Biochemist: The target is the sulfur carrier protein ThiS from Alphaproteobacteria: MSATISVNGLQKAATATTVFDLLREESIDPGARFLAVAINGTVVPRSKWDGAQINPGDDIEIVSAAPGG

The starting binder is an antibody Fv: VH: EVQLVQSGAEVKKPGESLKISCKGSGYTFTLYKIGWVRQMPGKGLEWMGYIVVDSGLPRYSEKFKVQVTISADKSISTAYLQWSSLKASDTAMYYCARYDQLPFISSALAVWGQGTLVTVSS VL: DIVMTQTPLSLSVTPGQPASISCRSSQSVENDFGINFLHWYLQKPGQSPQLLIYEASNRFSGVPDRFSGSGSGTDFTLKISRVEAEDVGVYYCMQRLQAPTTFGQGTKVEIK

Modelled complex:
């Protein structure tokens, strides 16, 4: 499958199957505090990242909140 | 300097096709998402969907996903909303808006086009 | 879908007096570290909507400090400390914690 996803507004190959898998591909510590993830405009809570499926065509945002902002 | 400029008002008959445009300027168009919002006469705001400009991949409200097509041409910094067959109930003002990353996930619609009035009558 | 309910739907205010608009959501719009994905917009007569308050309480750039937002979870308030003639229009709350994005019905603010 050569389908794509979007990560933070940029096109990426659709290889990850869950939010956790994607965080690993992006070298992001899933245990980091103030980390937020959204799929297709829906914020996915940390407790659901292990089961949150990523599909071709998905729009994914991964954002770390900065202190003081 | 950051602007979204929409195509002009349209008067159409039921069954006709229509494609309206939203051109972004003053920023790097491909780094942002463009949403579409409908406002029926005398009514409130309804979210229709958005497009991730870089990938060209749209997402739709369930209500609108079979009624409209959202697309973009990043070579000319323009997003589109189109109907293959208009109905009288499509009469409304249509806005495009850009999502800003404030400061977390792209959630707020911070920059709005001026709107395109579409009138569909027999 | 998260339903956003605004009260009142219409408000007539003497210039210089305060105004308060409530927005309630059918489900929490707060994420797991306390951010409320709730935004307020103003649509002045004949104009496009404009962002006033993002994430419940943050004023957007250029918005006068007479506008303030508060609340969390399911219960939110927009306040105007002293209403001016330029504040006339329809105010909307909007959530984007969960797709589809949904707006409140709007609160029309008029000068008495």
């Amino acid at each position: 499958m050569s389908a794509t996803i979007s990560v933070n507004g940029l096109q990426k190959a659709a290889t990850a199957t869950t939010v956790f898998d994607l965080l690993r591909e992006e070298s992001i510590d899933p245990g980091a505090r103030f980390l937020a993830v959204a799929i297709n405009g829906t914020v996915v809570p940390r407790s659901k990242w292990d089961g949150a499926q990523i599909n071709p065509g998905d729009d994914i945002e991964i954002v770390s909140a900065a202190p003081g902002g | 300097e950051v602007q979204l400029v929409q195509s002009g008002a349209e008067v159409k008959k039921p069954g006709e096709s229509l494609k309206i445009s939203c051109k972004g300027s003053g920023y790097t168009f491909t780094l942002y998402k463009i949403g579409w919002v409908r406002q029926m006469p005398g009514k409130g705001l309804e979210w229709m969907g958005y497009i991730v400009v870089d990938s060209g991949l749209p997402r739709y409200s369930e209500k609108f996903k079979v009624q409209v097509t959202i697309s973009a041409d990043k070579s000319i910094s323009t997003a589109y909303l189109q109907w293959s067959s208009l109905k009288a109930s499509d009469t409304a003002m249509y806005y495009c808006a850009r999502y800003d990353q404030l400061p977390f996930i792209s959630s707020a619609l911070a920059v709005w086009g001026q709107g395109t009035l579409v009138t569909v009558s027999s | 879908d998260i339903v956003m309910t605004q009260t009142p739907l219409s408000l007539s205010v003497t210039p210089g007096q305060p105004a308060s608009i409530s927005c309630r959501s059918s489900q929490s719009v707060e994420n797991d570290f306390g951010i409320n994905f709730l935004h307020w917009y103003l649509q002045k007569p004949g104009q496009s909507p404009q962002l006033l308050i993002y994430e419940a309480s943050n004023r957007f750039s250029g918005v006068p400090d007479r506008f303030s937002g508060s609340g969390s979870g399911t219960d939110f308030t927009l306040k105007i400390s002293r209403v001016e003639a330029e504040d006339v229009g329809v105010y909307y709350c909007m959530q984007r914690l969960q797709a589809p994005t949904t707006f409140g019905q709007g609160t029309k603010v008029e000068i008495k």

How does it sit, numbering each chain sequentially?

Structural biologist: All the structures and binding changes here are computed, not measured. The heavy chain covers an acidic patch on the target, formed by Asp58, Asp59 and Glu61, and reaches across to target Gly9 through Gln11. The light chain meets the target loop around Val43, and light Phe33 rests against target Phe34, Leu35 and Ala36.

Biochemist: Heavy Val52, in CDR-H2, lies against target Gly9 and Asp59. Which way does affinity move with V52R?

Structural biologist: Downward, in the prediction. The mutant has no reliable placement, but arginine is probably too long for the space valine fills.

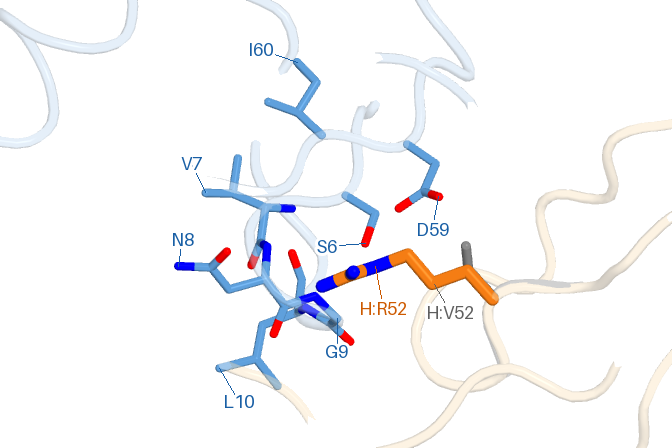
Heavy V52R is overlaid on the earlier pose, with the old side chain gray, the new one orange, and target residues including Gly9 and Asp59 blue. Here and below, any dashes link polar atoms that lie close in one sampled model; only those that persist from model to model count as bonds in the text.

Biochemist: Heavy Thr30 grazes target Gly9. Heavy Arg59 hydrogen-bonds to target Asn40 and forms a salt bridge with Asp58, while heavy Ser106 hydrogen-bonds to target Glu61. Do T30Q, R59N and S106H together weaken the interaction?

Structural biologist: Yes, they are predicted to weaken it. The new contacts are uncertain. Asparagine cannot keep a salt bridge, and histidine may crowd target Glu61, but no single swap can be blamed.

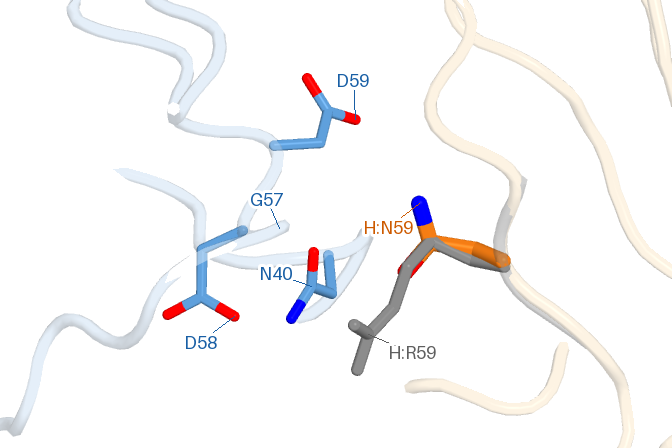
Heavy R59N is shown with target Asn40 and Asp58.

Biochemist: Light Asp32, in CDR-L1, hydrogen-bonds to the backbone of target Arg46. If the binder carried D32L, would binding get stronger?

Structural biologist: No, it is expected to weaken instead. The geometry is unresolved, but leucine's side chain cannot accept that hydrogen bond, which is the likely cost.

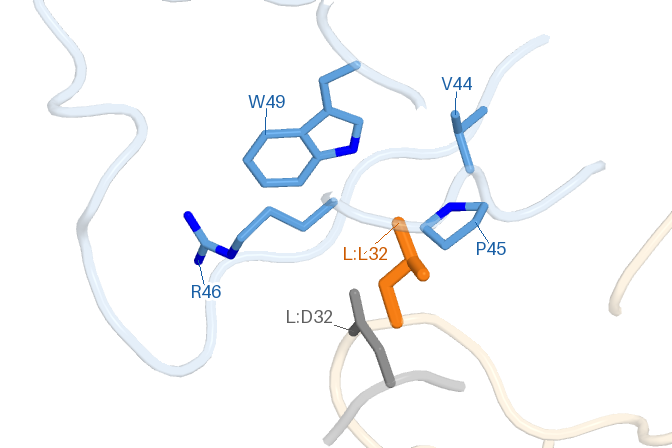
Light D32L is overlaid on the earlier pose near target Pro45 and Arg46.

Biochemist: Light Leu97, in CDR-L3, leans on target Val43, and their backbones share a hydrogen bond. If we make L97Y, do we lose affinity?

Structural biologist: No, we gain a great deal of predicted affinity, and this mutant becomes the current lead. Tyrosine keeps the same contacts, while light Phe33 trades target Ala36 for Arg33. The ring may cover target Val43 more fully, though the contacts alone don't explain so large a gain.

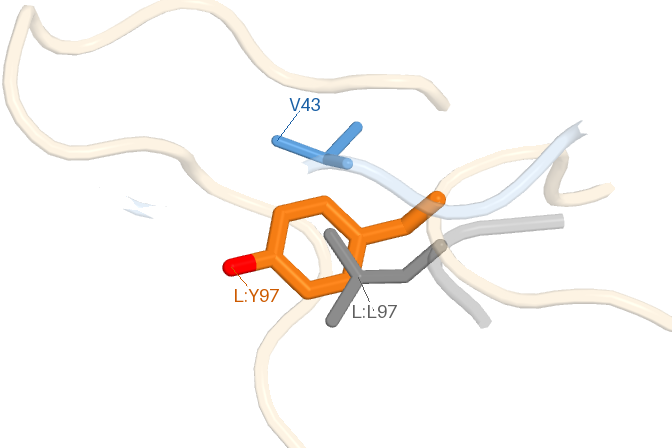
Light L97Y is shown beside target Val43.

Biochemist: In that lead, heavy Asp54 in CDR-H2 touches target Leu10 and Gln11, hydrogen-bonding to the latter's backbone. Heavy Arg59 engages target Asn40, Gly57 and Asp58. Does D54M with R59T do anything to binding at all?

Structural biologist: Yes, it weakens modelled binding sharply. No dependable arrangement emerges, but removing charged, hydrogen-bonding groups from both positions plausibly loosens CDR-H2's hold.

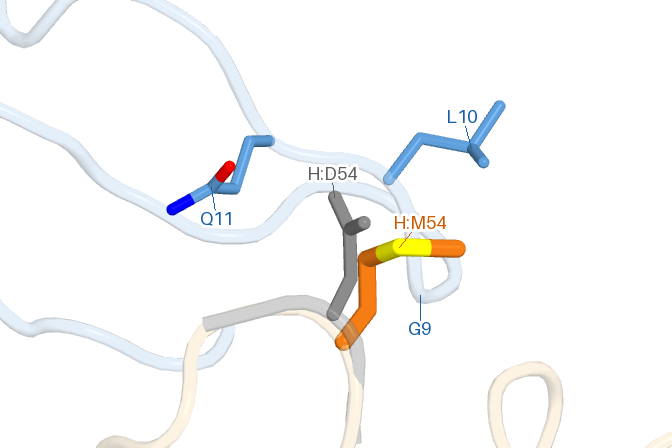
Heavy D54M is shown with target Gly9, Leu10 and Gln11.

Biochemist: What about heavy D54M, again replacing the partner of target Gln11, paired with heavy Q101L? Heavy Gln101, in CDR-H3, only brushes target Asn8. Worth it?

Structural biologist: Probably not; binding is predicted to fall. Methionine hardly reaches target Gln11, and leucine stays just as marginal at target Asn8. The lost backbone hydrogen bond and packing seem the likelier cause, though the swaps aren't separated.

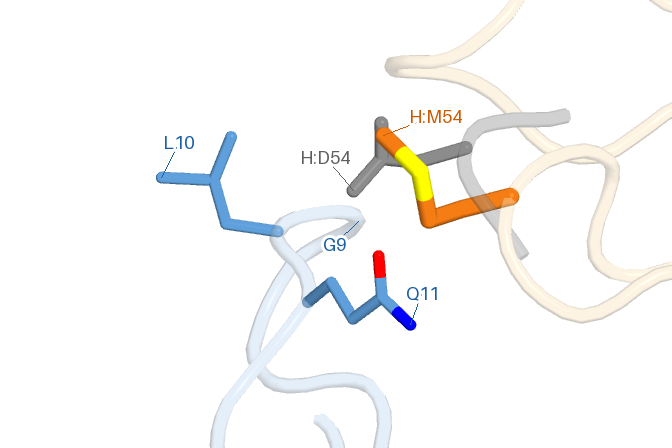
Heavy D54M appears beside target Leu10 and Gln11.

Biochemist: Heavy Arg59 bonds to target Asn40, Gly57 and Asp58, and light Phe37 in CDR-L1 sits against target Val43. Which direction does affinity take with heavy R59H plus light F37Y?

Structural biologist: Upward, by the prediction, so both join light Tyr97 in the current lead. Histidine keeps the hydrogen bond to target Asn40 and lies against Asp59, giving up Gly57 and Asp58. Light Tyr37 stays on target Val43, and light Phe33 returns from target Arg33 to Ala36. These contacts don't clearly explain the gain, and either swap could be responsible.

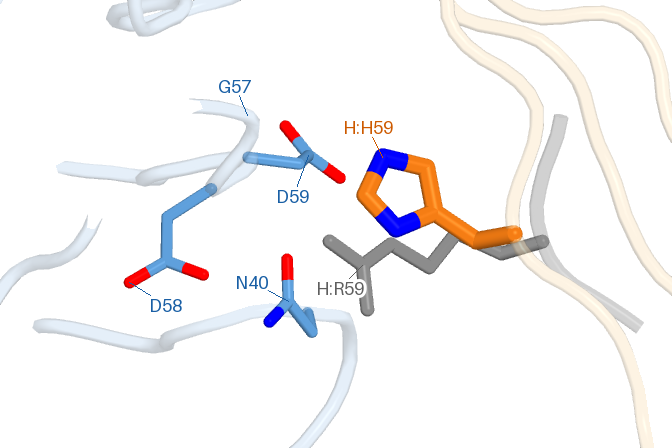
Heavy R59H is shown with target Asn40, Asp58 and Asp59.

Biochemist: Heavy Gln101 now has no lasting contact with the target. Does Q101Y weaken the interaction?

Structural biologist: No, the computed interaction is essentially unaffected. Tyrosine skims target Asn8, Gly9 and Glu61, apparently too lightly to matter. The current lead keeps glutamine.

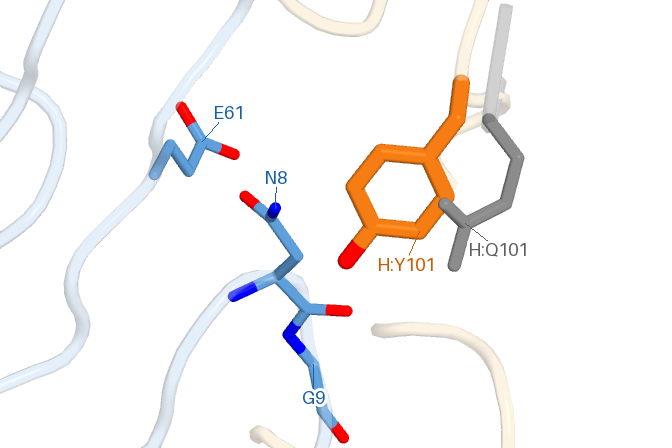
Heavy Q101Y is shown with target Asn8, Gly9 and Glu61.

Biochemist: Heavy Asp54 bonds to target Gln11, heavy His59 to target Asn40, and light Tyr97 holds target Val43. With heavy D54H, heavy H59K and light Y97T, would binding get stronger?

Structural biologist: No, it is predicted to become much weaker, and the complex can't be placed with any certainty. Losing both the aspartate's hydrogen bond and the aromatic ring could contribute, but the individual effects are unknown.

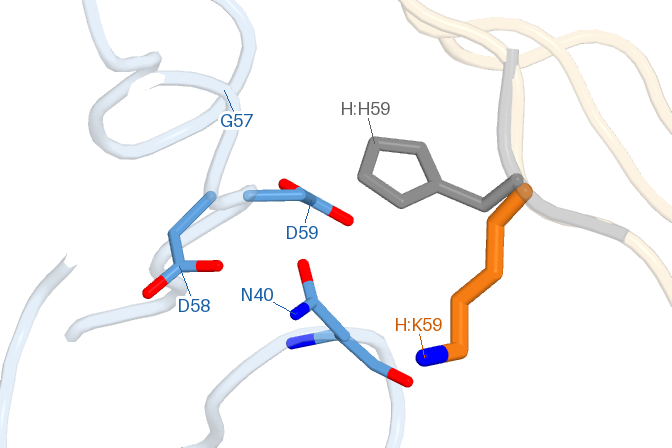
Heavy H59K is overlaid on the earlier pose near target Asn40 and Asp59.

Biochemist: Heavy Phe104, in CDR-H3, covers target Val63, Ser64 and Ala65, while light Tyr97 covers target Val43. If we make heavy F104N and light Y97G, do we lose affinity?

Structural biologist: Yes, predicted affinity falls steeply. There is no trustworthy structure to inspect, but both swaps remove nonpolar surface, and glycine may also make CDR-L3 too flexible to pair well with the target backbone.

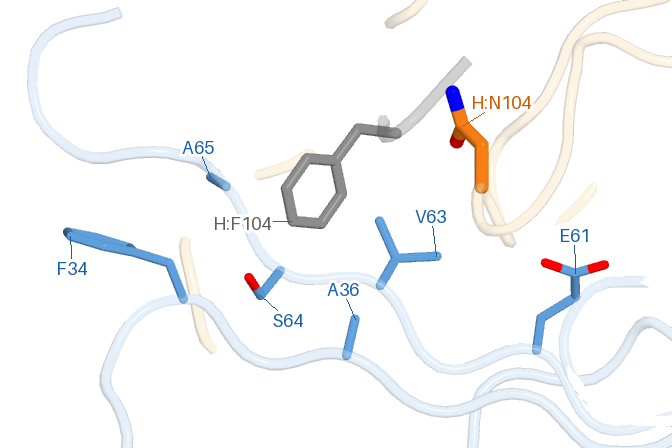
Heavy F104N is overlaid on the earlier pose near target Val63, Ser64 and Ala65.

Biochemist: Back to heavy Asp54, which touches target Leu10 and bonds to the Gln11 backbone. Does D54Y alone do anything to binding?

Structural biologist: Yes, it weakens it in the model. Tyrosine lies against target Leu10 and Gln11 without the hydrogen bond, and heavy Val52 loses touch with target Gly9. This suggests that extra bulk cannot replace a short, well-placed acceptor here.

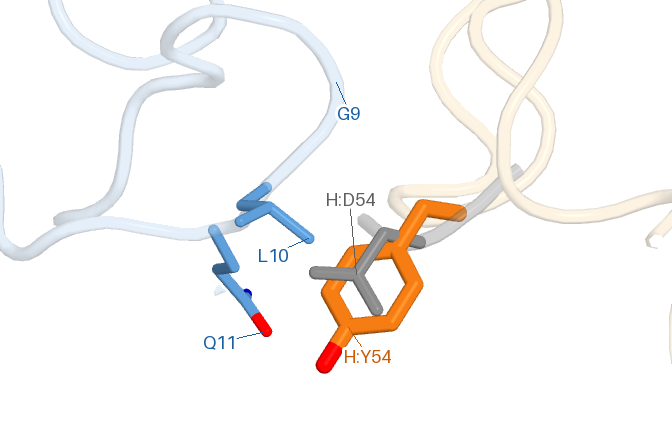
Heavy D54Y is shown with target Gly9, Leu10 and Gln11.

Biochemist: Light Asp32 touches target Pro45 and bonds to the Arg46 backbone, and light Tyr97 rests on target Val43. Is D32I with Y97K worth making?

Structural biologist: Probably not; a large drop in binding is predicted. The new arrangement is unclear. Isoleucine removes an acceptor and lysine brings a charge to a hydrophobic contact, so both may hurt.

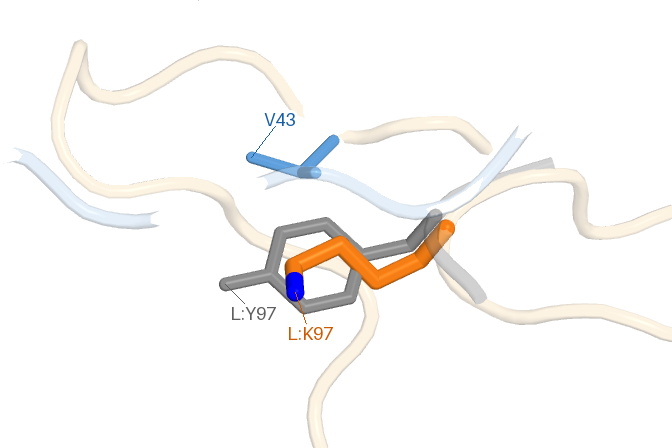
Light Y97K is overlaid on the earlier pose beside target Val43.

Biochemist: Heavy Lys33, in CDR-H1, forms salt bridges with target Asp59 and Glu61. Where does affinity go with K33N?

Structural biologist: Far downward, as computed. Asparagine scarcely reaches target Asp59. Heavy Val52 also loses target Gly9, and heavy Phe104 loses target Ser64. Light Arg96 picks up a salt bridge to target Glu61, but that apparently cannot replace a long, positive side chain reaching both acids.

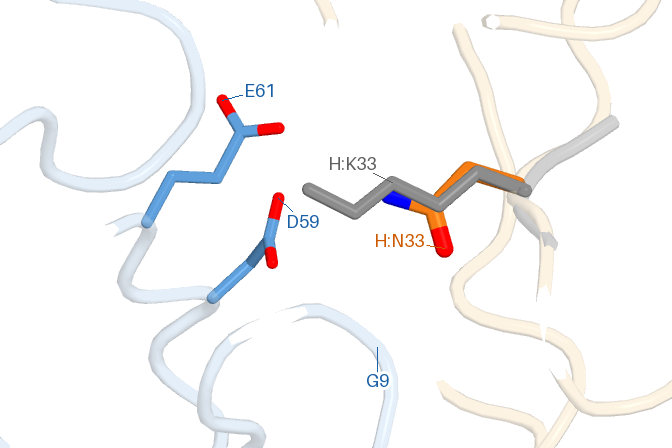
Heavy K33N is shown with target Asp59 and Glu61.

Biochemist: Heavy His59 contacts target Asn40 and Asp59, whereas heavy Gln101 and light Ile35, in CDR-L1, have no regular target partners. Do heavy H59R, heavy Q101Y and light I35F together weaken the interaction?

Structural biologist: No, the predicted interaction tightens, and all three enter the current lead. Arginine keeps the bond to target Asn40 and recovers the Gly57 backbone bond and Asp58 salt bridge. Heavy Tyr101 settles against target Asn8 and Glu61 and hydrogen-bonds to the Gly9 backbone, while light Phe35 reaches target Ala65.

Target Glu61 also gains hydrogen bonds from heavy Ser107 and a salt bridge from light Arg96. In exchange, heavy Phe104 leaves target Ser64 and Ala65, and light Gln98 leaves target Thr42. Since heavy Q101Y alone is neutral, the benefit presumably comes from the other swaps or from the combination.

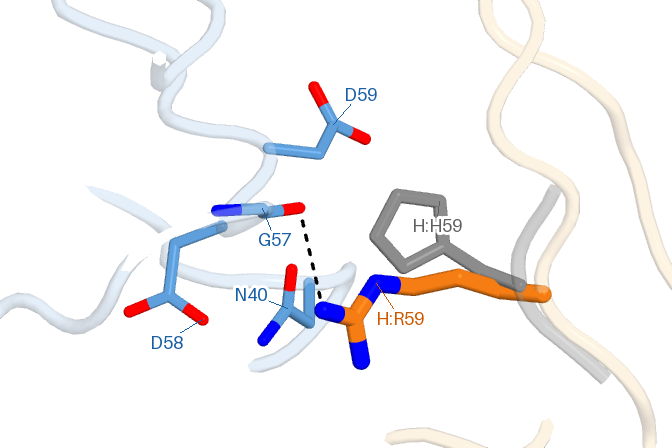
Heavy H59R is shown with target Asn40, Gly57 and Asp58.

Biochemist: Heavy Ser55, in CDR-H2, touches target Gln11. If this lead carried S55D, would it bind more strongly?

Structural biologist: No, it is expected to bind more weakly. Aspartate still touches target Gln11, but heavy Arg59 loses its packing against target Asn40 and its salt bridge to Asp58. Another negative charge near an acidic surface may shift the loop.

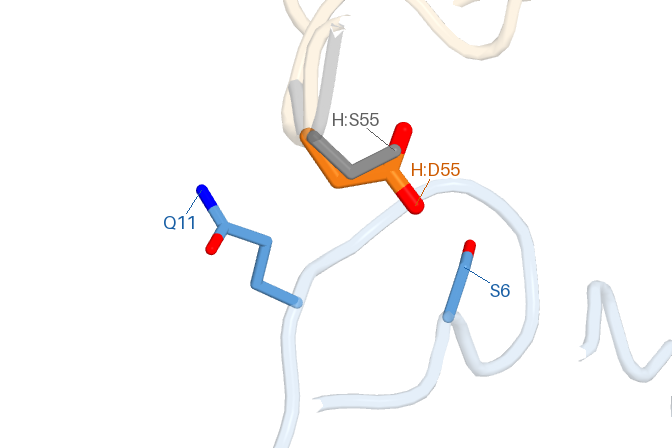
Heavy S55D is shown with target Ser6 and Gln11.

Biochemist: Heavy Tyr50, also in CDR-H2, presses against target Asp59 and hydrogen-bonds to it. Do we lose affinity with Y50A?

Structural biologist: Yes, modelled affinity falls a long way. Alanine makes no sustained target contact. Elsewhere, heavy Phe104 gains target Ala65, light Asp32 gains target Pro45 and light Phe35 gains target Phe34, but these seem a poor exchange for the ring and its hydroxyl.

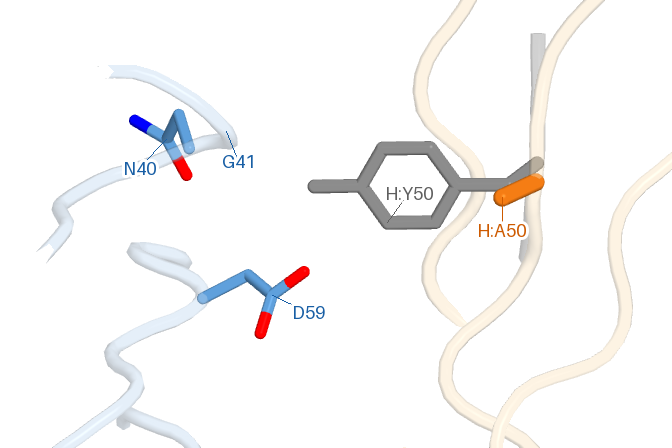
Heavy Y50A is shown with target Asn40, Gly41 and Asp59.

Biochemist: Which design ranks highest overall?

Structural biologist: The one carrying heavy Q101Y with light I35F, F37Y and L97Y, and with heavy position 59 back at arginine. It is predicted to bind far better than the start, and its interface is modelled with confidence.

Its sequence is: VH: EVQLVQSGAEVKKPGESLKISCKGSGYTFTLYKIGWVRQMPGKGLEWMGYIVVDSGLPRYSEKFKVQVTISADKSISTAYLQWSSLKASDTAMYYCARYDYLPFISSALAVWGQGTLVTVSS VL: DIVMTQTPLSLSVTPGQPASISCRSSQSVENDFGFNYLHWYLQKPGQSPQLLIYEASNRFSGVPDRFSGSGSGTDFTLKISRVEAEDVGVYYCMQRYQAPTTFGQGTKVEIK

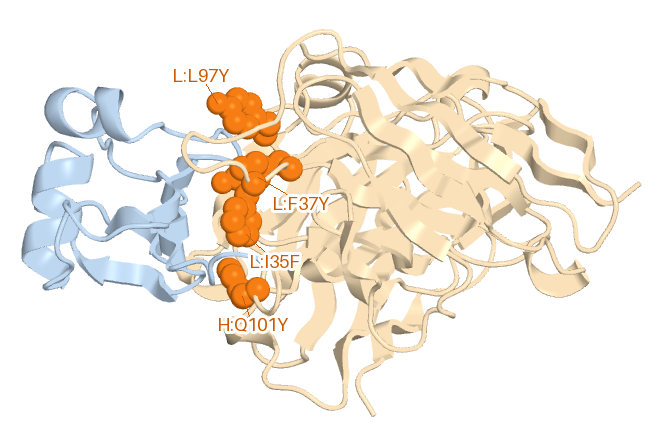
The final complex shows the target in pale blue and the binder in pale orange, with side chains that differ from the start as orange spheres.

Biochemist: So what does this target want from a binder?

Structural biologist: The predictions favor positive charges and hydrogen-bond donors facing its acidic patch. Heavy Lys33 and Tyr50 have the clearest support, with heavy Ser106, heavy Ser107 and light Arg96 also surrounding target Glu61. Heavy position 59 appears in leads as arginine or histidine, both bonding to target Asn40. Where the target offers backbone at Gln11 and Arg46, short acceptors are favored, namely heavy Asp54 and light Asp32.

Around target Val43, the predictions favor aromatic rings, above all light Tyr97. Light Tyr37, light Phe35 and heavy Tyr101 belong to the best combination, though none shows a benefit alone. The swaps to avoid are those that shorten heavy Lys33 or Tyr50, replace either backbone-binding aspartate with a hydrophobic residue, force arginine into heavy position 52, or add negative charge at heavy position 55.